# Mutating a nanobody against HesB

The target is the Fe-S cluster assembly protein HesB from Nocardioides plantarum.

Target sequence: MLTLTENASTIVRDITAQPEHTETAGLRIAADGDPSSFTIAPVTGAEPADLVVEQAGATVFLDEGAAEVLDDKILDAAIDDQGRVEFALAHQA

Starting nanobody, numbered sequentially along the chain: QVKLQQSGGGLVQPGGSLRLSCAASESILNVISWGWYRQAPGNQRELVATILSGGLTKYADSVKGRFTISRDNAKNTVYLQMNNLEPGDTAVYYCNLVRWLGPNVQGNYWGQGTQVTVSS

Structure prediction before any mutation:
């Protein structure tokens, strides 16, 4: 199962907490049929077949392809020196 | 197109205070971060303070306890209250806003810069 670093859970929780958000919001990671690349975006809710990962108040939605590929990964996140959010994946030990 | 208008700044003695403002030209949805970076001559730009969309704040170690960032959504403005200023705080301060434009796409916007000079 995908896990999040403390930095990632803190950032994901915060960036998905928009004023117009419902309680069902989260960060969606999707392969969309291409396991070699992913799209990442905040969304207002899961798609019907999404796997839901909840950790430390952060919510991540994975489509079926992403859920399979990311099962042994750790999601990290940081704010770079340009003010942007960067995501990174690492293997679980 | 987001435009950021900065105000405040200027010359102040050590121990003094200043308040910087950064106003967005419109209400901004899907904000990721909004805050300030600074750059002194001969140095790289560095983070000073930023506030994330959900209210989480991040400060450089050198300003913790002296600077406070806040956001007024009704005015589309963020503020940086700078207290107990030191000569090492002398720099050009740049307002920065980052937002989602789409999947994997982030827009990055900078203000024009405001000089802050701390000198006796």
């Amino acid at each position: 199962m995908l896990t999040l670093t403390e930095n990632a859970s803190t950032i994901v929780r915060d960036i998905t907490a928009q004023p117009e958000h419902t309680e069902t919001a989260g960060l969606r990671i999707a392969a969309d049929g291409d396991p070699s690349s992913f799209t990442i975006a905040p969304v207002t809710g899961a798609e019907p077949a999404d796997l839901v990962v909840e950790q430390a108040g952060a919510t991540v939605f994975l489509d079926e392809g992403a859920a399979e590929v990311l099962d042994d990964k750790i999601l990290d996140a940081a704010i770079d020196d340009q003010g942007r959010v960067e995501f990174a994946l690492a293997h679980q030990a | 197109q987001v435009k950021l208008q900065q105000s405040g700044g200027g010359l102040v003695q050590p121990g003094g205070s200043l308040r910087l403002s950064c106003a967005a030209s419109e209400s901004i949805l899907n904000v990721i971060s909004w805050g300030w970076y600074r750059q002194a001559p001969g140095n790289q730009r560095e983070l000073v303070a930023t506030i994330l969309s959900g209210g989480l704040t991040k400060y450089a170690d050198s300003v913790k306890g002296r600077f406070t960032i806040s956001r007024d959504n009704a005015k589309n403005t963020v503020y940086l209250q700078m207290n107990n200023l030191e000569p090492g705080d002398t720099a050009v301060y740049y307002c920065n806003l980052v937002r989602w434009l789409g999947p994997n796409v982030q827009g990055n916007y900078w203000g024009q810069g405001t000089q802050v000079t701390v000198s006796s």

All structures and binding outcomes here are computed predictions, not experimental measurements.

## K58I

Q: The binder's Lys58, in CDR2, has no steady contact with the target. Is predicted binding lower or higher after K58I?

A: Higher, and this variant becomes the current lead. Ile58 only grazes the target's Ile79, so removing a charge near that hydrophobic residue may matter more than the contact.

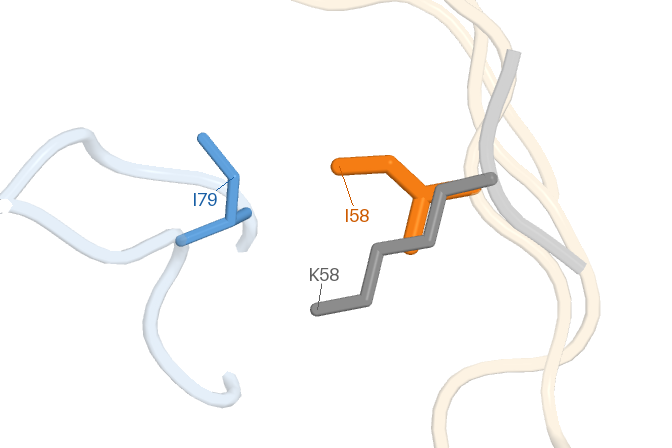
K58I beside the target's Ile79, with the old side chain gray, the new one orange and target residues blue. Dashes in these pictures mark polar contacts in a single prediction; only those that persist from model to model count as bonds in the text.

## S53R and N108P

Q: Ser53 in CDR2 hydrogen-bonds to the target's Asp14, and Asn108 in CDR3 to the target's Gln82 backbone. Would S53R with N108P strengthen the modelled grip?

A: No, it weakens greatly, and the complex cannot be placed reliably. Arginine may be too long, or proline may distort CDR3.

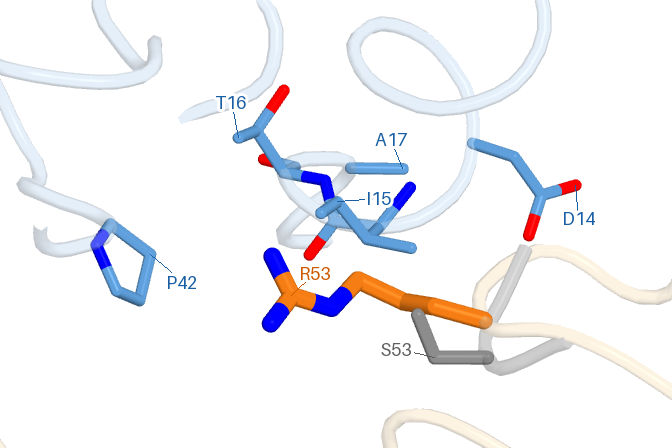
S53R overlaid on the earlier pose, near the target's Asp14, Ile15 and Ala17.

## G55R and I58K

Q: In CDR2, Gly55 hydrogen-bonds through its backbone to the target's Asp14, while Ile58 grazes the target's Ile79. Would the G55R, I58K variant be predicted to bind less well than the current lead?

A: Yes, far less well, with no dependable pose. I58K merely restores the starting residue, which points to G55R. Although arginine could pair with aspartate, this loop probably needs glycine's flexibility.

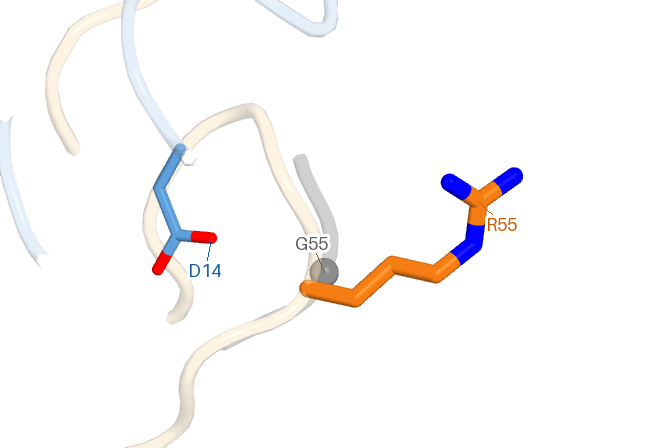
G55R and the target's Asp14.

## N30L

Q: Asn30 in CDR1 makes no lasting target contact. Is N30L expected to increase affinity?

A: No, essentially no change is expected, and it is not kept. Leu30 brushes the target's Gln18, apparently too lightly to matter.

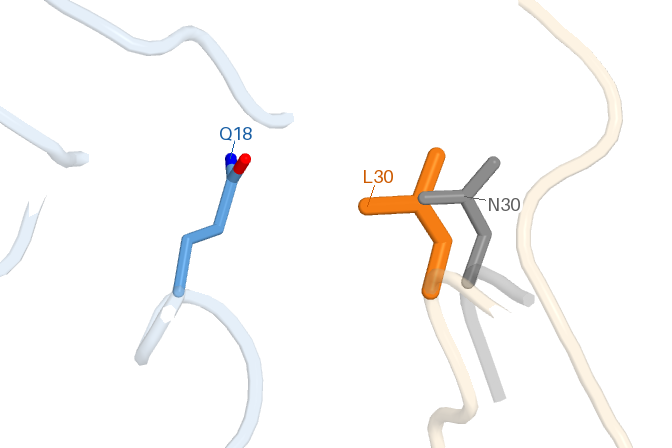
N30L beside the target's Gln18.

## G54L and P103F

Q: The backbone of Gly54 in CDR2 hydrogen-bonds to the target's Asp14, and Pro103 in CDR3 rests on the target's Ala41. Do G54L and P103F make a stronger predicted binder?

A: No, a much weaker one, whose placement is uncertain. Glycine and proline both shape loops, so either bulky replacement could disturb the fit.

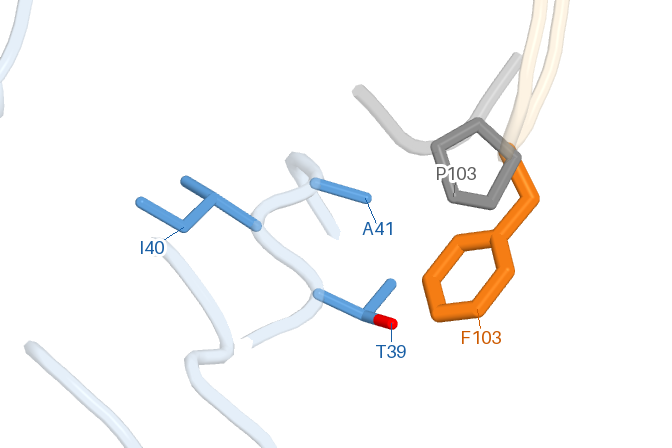
P103F overlaid on the earlier pose, by the target's Thr39, Ile40 and Ala41.

## W100I

Q: Trp100 in CDR3 lies against the target's Pro42. Compared with the current lead, does W100I improve predicted binding?

A: No, it declines sharply, and no reliable pose emerges. Isoleucine is also hydrophobic, so the site probably needs tryptophan's broad, flat ring.

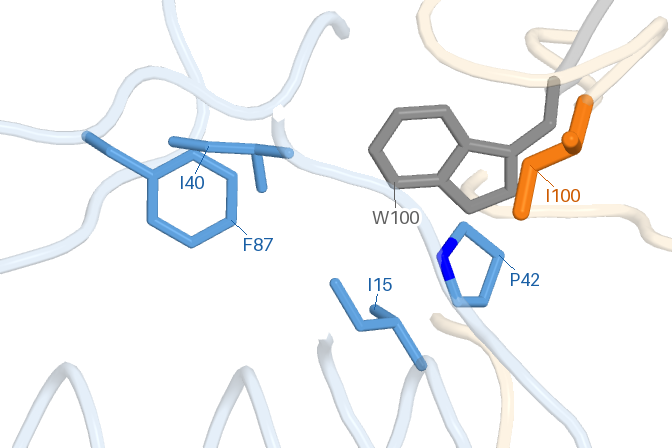
W100I overlaid on the earlier pose, among the target's Ile15, Ile40, Pro42 and Phe87.

## S33M

Q: Ser33 in CDR1 hydrogen-bonds to the target's Gly83 backbone. Is predicted binding lower or higher after S33M?

A: Much lower, with the binding geometry unresolved. Methionine cannot donate serine's hydrogen bond and is probably too large for this spot.

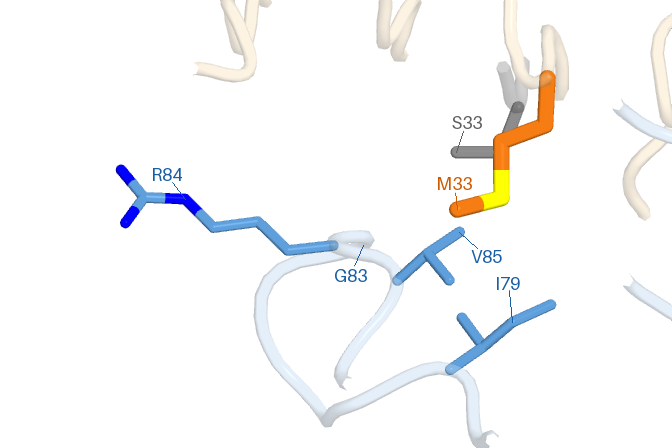
S33M near the target's Ile79, Gly83, Arg84 and Val85.

## I58K and N108R

Q: Ile58 skims the target's Ile79, and Asn108 bonds to the target's Gln82 backbone. Would I58K with N108R tighten the modelled grip?

A: No, it loosens. Arg108 hydrogen-bonds and packs with Gln82 but brings positive charge near the target's Arg84, while the binder's Trp110 loses contact with Gln82. Repulsion may contribute, though undoing K58I could itself explain the decline.

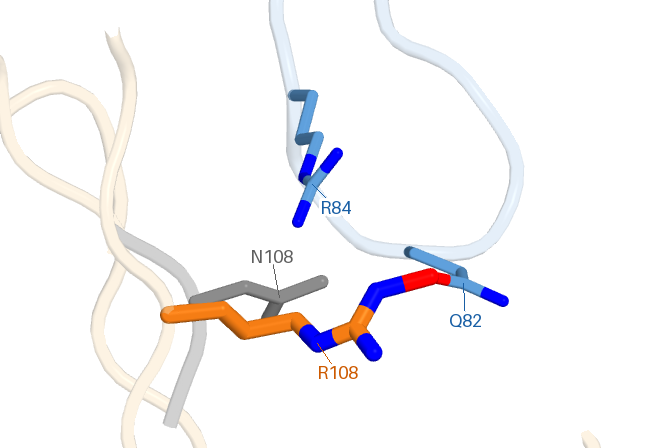
N108R with the target's Gln82 and Arg84.

## W34R and S53I

Q: Trp34 in CDR1 has no steady target contact, and Ser53 bonds to the target's Asp14. Would the W34R, S53I variant be predicted to bind less well?

A: No, better, and it becomes the current lead. Ile53 keeps the backbone bond to Asp14 and adds hydrophobic packing on the target's Ile15. That is a plausible source of the gain, but Arg34, though not in steady contact, could act indirectly.

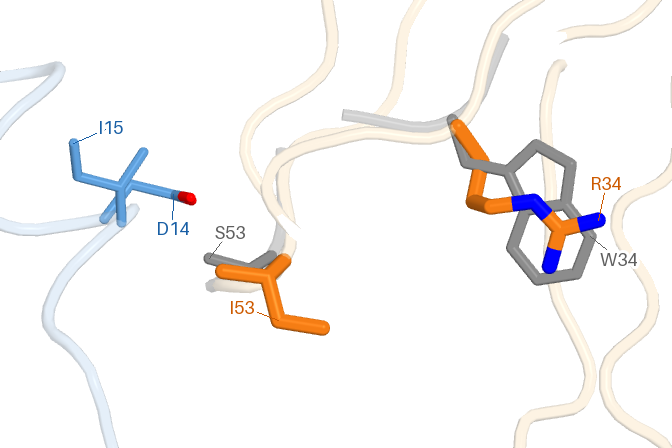
S53I and W34R, with the target's Asp14 and Ile15.

## L52N and N108Y

Q: Leu52 in CDR2 sits against the target's Asp14 and Ile79, and Asn108 still bonds to the target's Gln82 backbone. Are L52N and N108Y expected to increase affinity?

A: No, a large decrease is expected, without a trustworthy pose. Polar asparagine may suit Ile79 poorly, or tyrosine may crowd the interface.

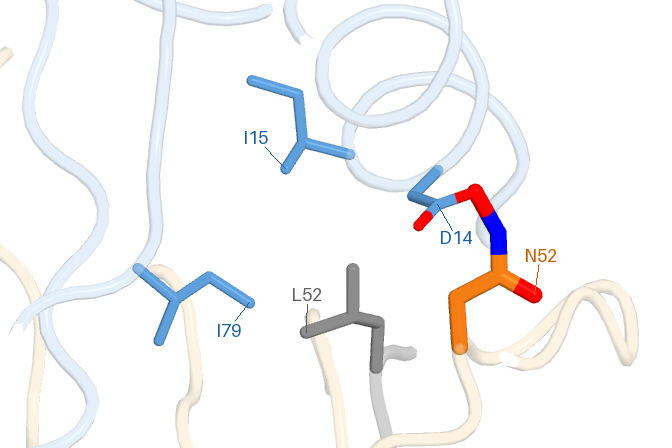
L52N near the target's Asp14, Ile15 and Ile79.

## I28V and N108V

Q: Ile28 in CDR1 has no stable target contact, while Asn108 has its bond to the target's Gln82. Is the I28V, N108V variant a stronger predicted binder?

A: Yes, and it takes over as the current lead. Val28 makes no steady contact either. Val108 trades the bond for packing on the target's Arg84, and the binder's Tyr37 now bonds to the Gln82 backbone. A compact, uncharged side chain may suit Arg84's aliphatic stem, though neither mutation is tested alone.

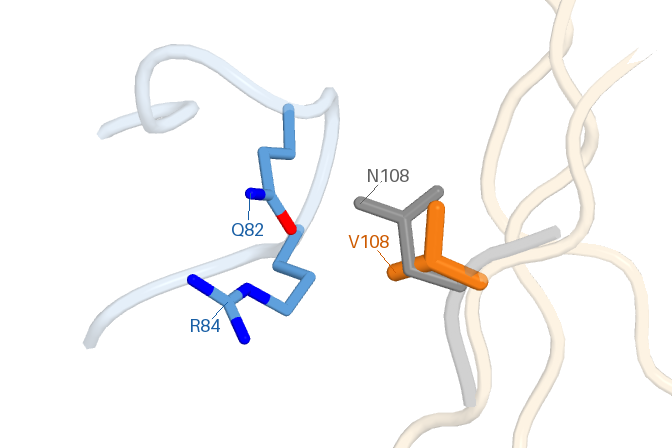
N108V with the target's Gln82 and Arg84.

## L29S and N30L

Q: In CDR1, Leu29 now leans on the target's Glu20, and Asn30 bonds to it through the backbone. Do L29S and N30L improve predicted binding over the current lead?

A: Yes, and both are carried forward. Ser29 only brushes Glu20, while Leu30 keeps the backbone bond and adds both a backbone bond and packing with the target's Gln18. N30L alone made no difference earlier, so any benefit from it seems to depend on Ser29 or the intervening mutations.

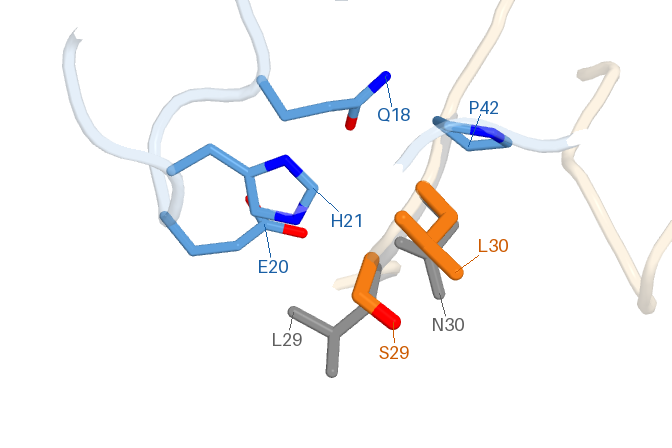
N30L and L29S near the target's Gln18, Glu20, His21 and Pro42.

## I58D

Q: Ile58 by now packs against the target's Ile79. Is predicted binding lower or higher after I58D?

A: Neither; it is essentially the same, and the current lead stays. Asp58 loses that contact, and the binder's Leu56 leaves the target's Thr10. Hydrophobic packing at 58 thus looks dispensable, suggesting that K58I helped mainly by removing lysine.

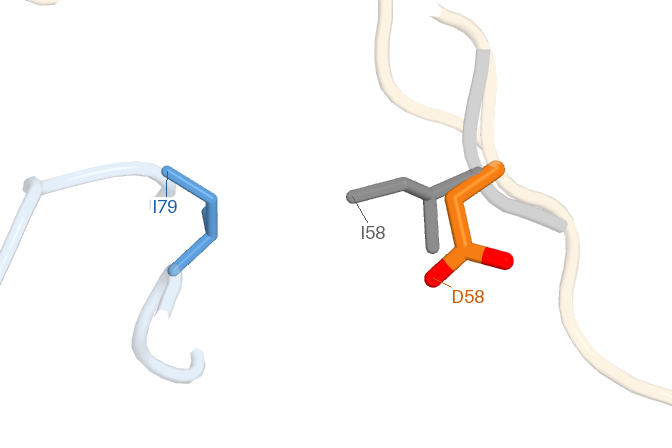
I58D beside the target's Ile79.

## S29W and N104S

Q: Ser29 grazes the target's Glu20. Asn104 in CDR3 bonds to the target's Phe38 and Ile40 backbones and packs on its Thr39. Would S29W with N104S strengthen the modelled grip?

A: No, it weakens. The shorter Ser104 holds only Ile40, Trp29 finds no steady partner, and the binder's Leu30 and Val31 release the target's Gln18. Losses in either loop could be responsible.

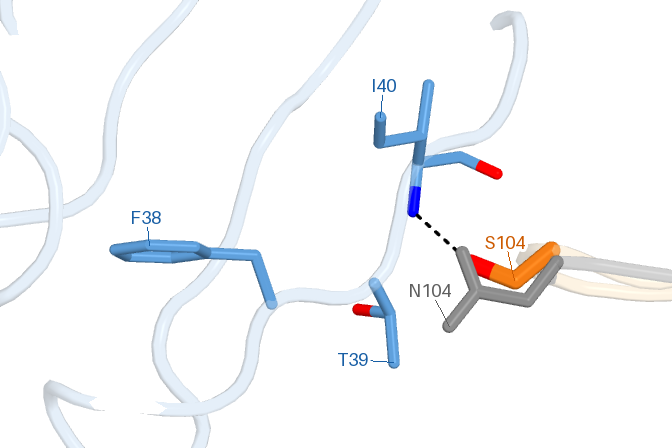
N104S along the target's Phe38, Thr39 and Ile40.

## L30F and I32V

Q: In CDR1, Leu30 has backbone bonds to the target's Gln18 and Glu20 and packs on Gln18, while Ile32 contacts the target's Val85. Would the L30F, I32V variant be predicted to bind less well?

A: Yes, less well. Val32 still reaches Val85. Phe30 packs on the target's Gln18 and Pro42 but loses the backbone bonds, and the binder's Ile53 parts from the target's Gln18 and Pro19. The ring may displace the loop, although the smaller valine could also contribute.

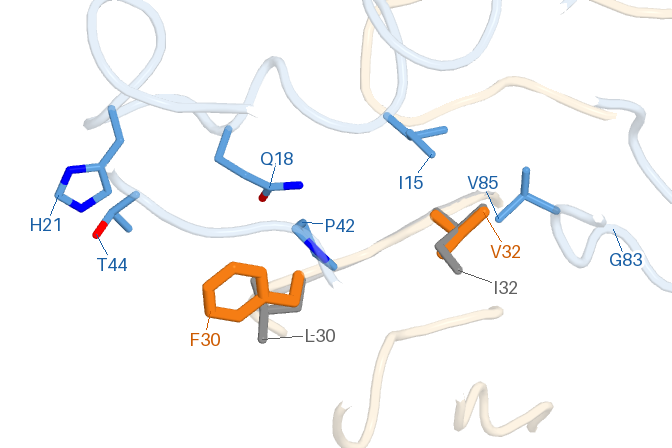
L30F and I32V near the target's Gln18, Pro42 and Val85.

## L30K and N104M

Q: Leu30 holds the target's Gln18 and Glu20, and Asn104 holds the target's Phe38 to Ile40. Are L30K and N104M expected to increase affinity?

A: No, a steep drop is expected. Lys30 makes no steady contact, even with acidic Glu20. Met104 packs on the target's Thr39 and Ile40 and keeps the backbone-to-backbone bond, but lacks asparagine's side-chain bonds. Weakening both sites probably costs more than the packing returns.

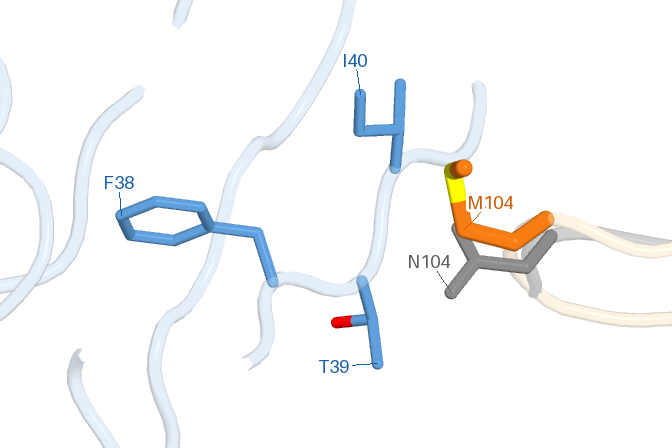
N104M along the target's Phe38, Thr39 and Ile40.

## S29H and L56Y

Q: Ser29 lightly touches the target's Glu20. Leu56 in CDR2 rests on the target's Thr10 and bonds through its backbone to the target's Asp14. Do S29H and L56Y make a stronger predicted binder?

A: No, it binds about as well and is not kept. His29 packs on Glu20, and Tyr56 keeps leucine's contacts while also packing on Asp14. Both positions seem to have room for a ring, with no net gain.

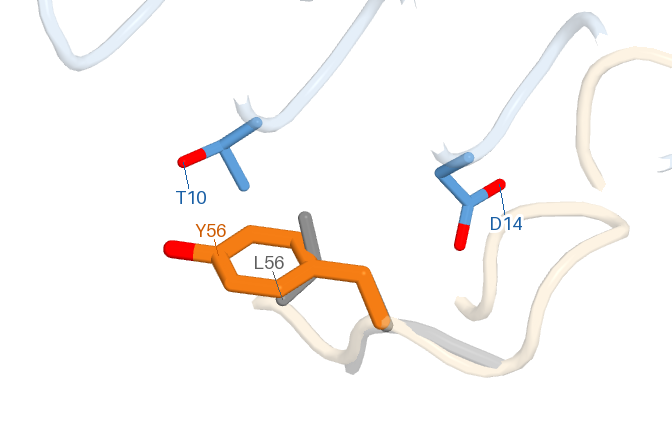
L56Y with the target's Thr10 and Asp14.

## I53T and G54E

Q: Ile53 packs against the target's Ile15, Gln18 and Pro19, and both it and Gly54 make backbone bonds to the target's Asp14. Do I53T and G54E improve predicted binding over the current lead?

A: No, it falls greatly. The bonds to Asp14 survive, but Thr53 loses the packing, Glu54 presses against the target's Asp14 and Ala17, and CDR1 releases Gln18. Lost hydrophobic contact and neighboring negative charges are both plausible causes.

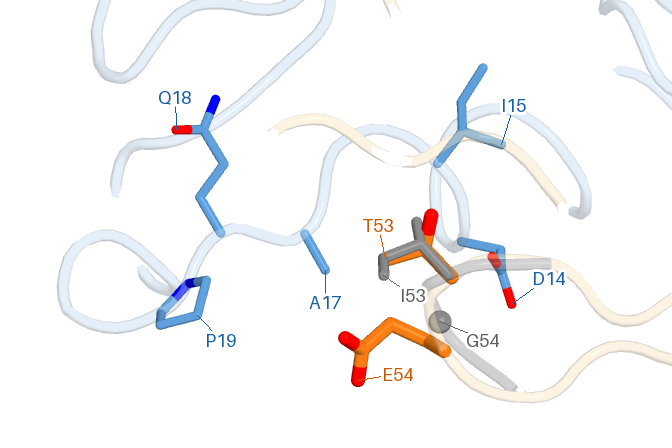
I53T and G54E by the target's Asp14, Ile15, Ala17, Gln18 and Pro19.

## What the predictions favor

The best design carries I28V, L29S, N30L, W34R, S53I, K58I and N108V. It is predicted to bind far better than the starting nanobody, with a confidently modelled interface.

Final sequence: QVKLQQSGGGLVQPGGSLRLSCAASESVSLVISRGWYRQAPGNQRELVATILIGGLTIYADSVKGRFTISRDNAKNTVYLQMNNLEPGDTAVYYCNLVRWLGPNVQGVYWGQGTQVTVSS

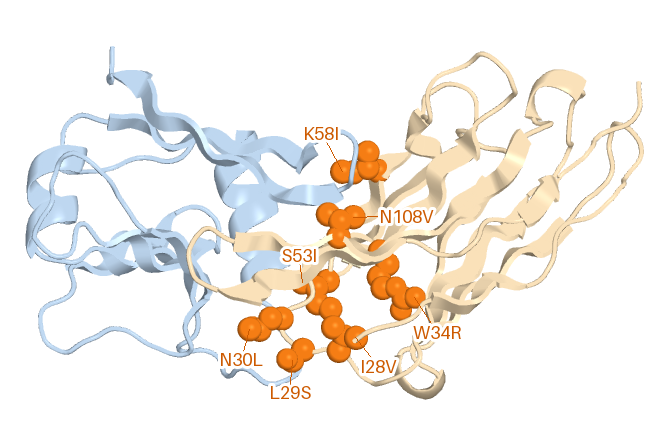
The final complex, with the target pale blue, the binder pale orange and mutated side chains as orange spheres.

Around the target's Asp14 and Ile15, the predictions favor backbone hydrogen bonds from binder residues 53 to 56, with glycine at 54 and 55 and aliphatic side chains at 52 and 53. The binder's Leu30 and Val31 hold the nearby loop at the target's Gln18.

Along the target's Phe38 to Pro42, they favor a broad aromatic ring at binder position 100, proline at 103 and asparagine's hydrogen-bonding amide at 104. Along the target's Gln82 to Val85, they favor a small hydrogen-bond donor at binder position 33 and a compact hydrophobe at 108, supported by the binder's Ile32, Tyr37, Gln106 and Trp110.

The models argue against bulk at binder positions 33, 54 and 55, shrinking Trp100 and restoring Lys58. More tentatively, since these mutations come paired with others, they discourage positive charge beside the target's Arg84, negative charge beside its Asp14, and trading hydrogen bonds at binder positions 30 and 104 for extra packing.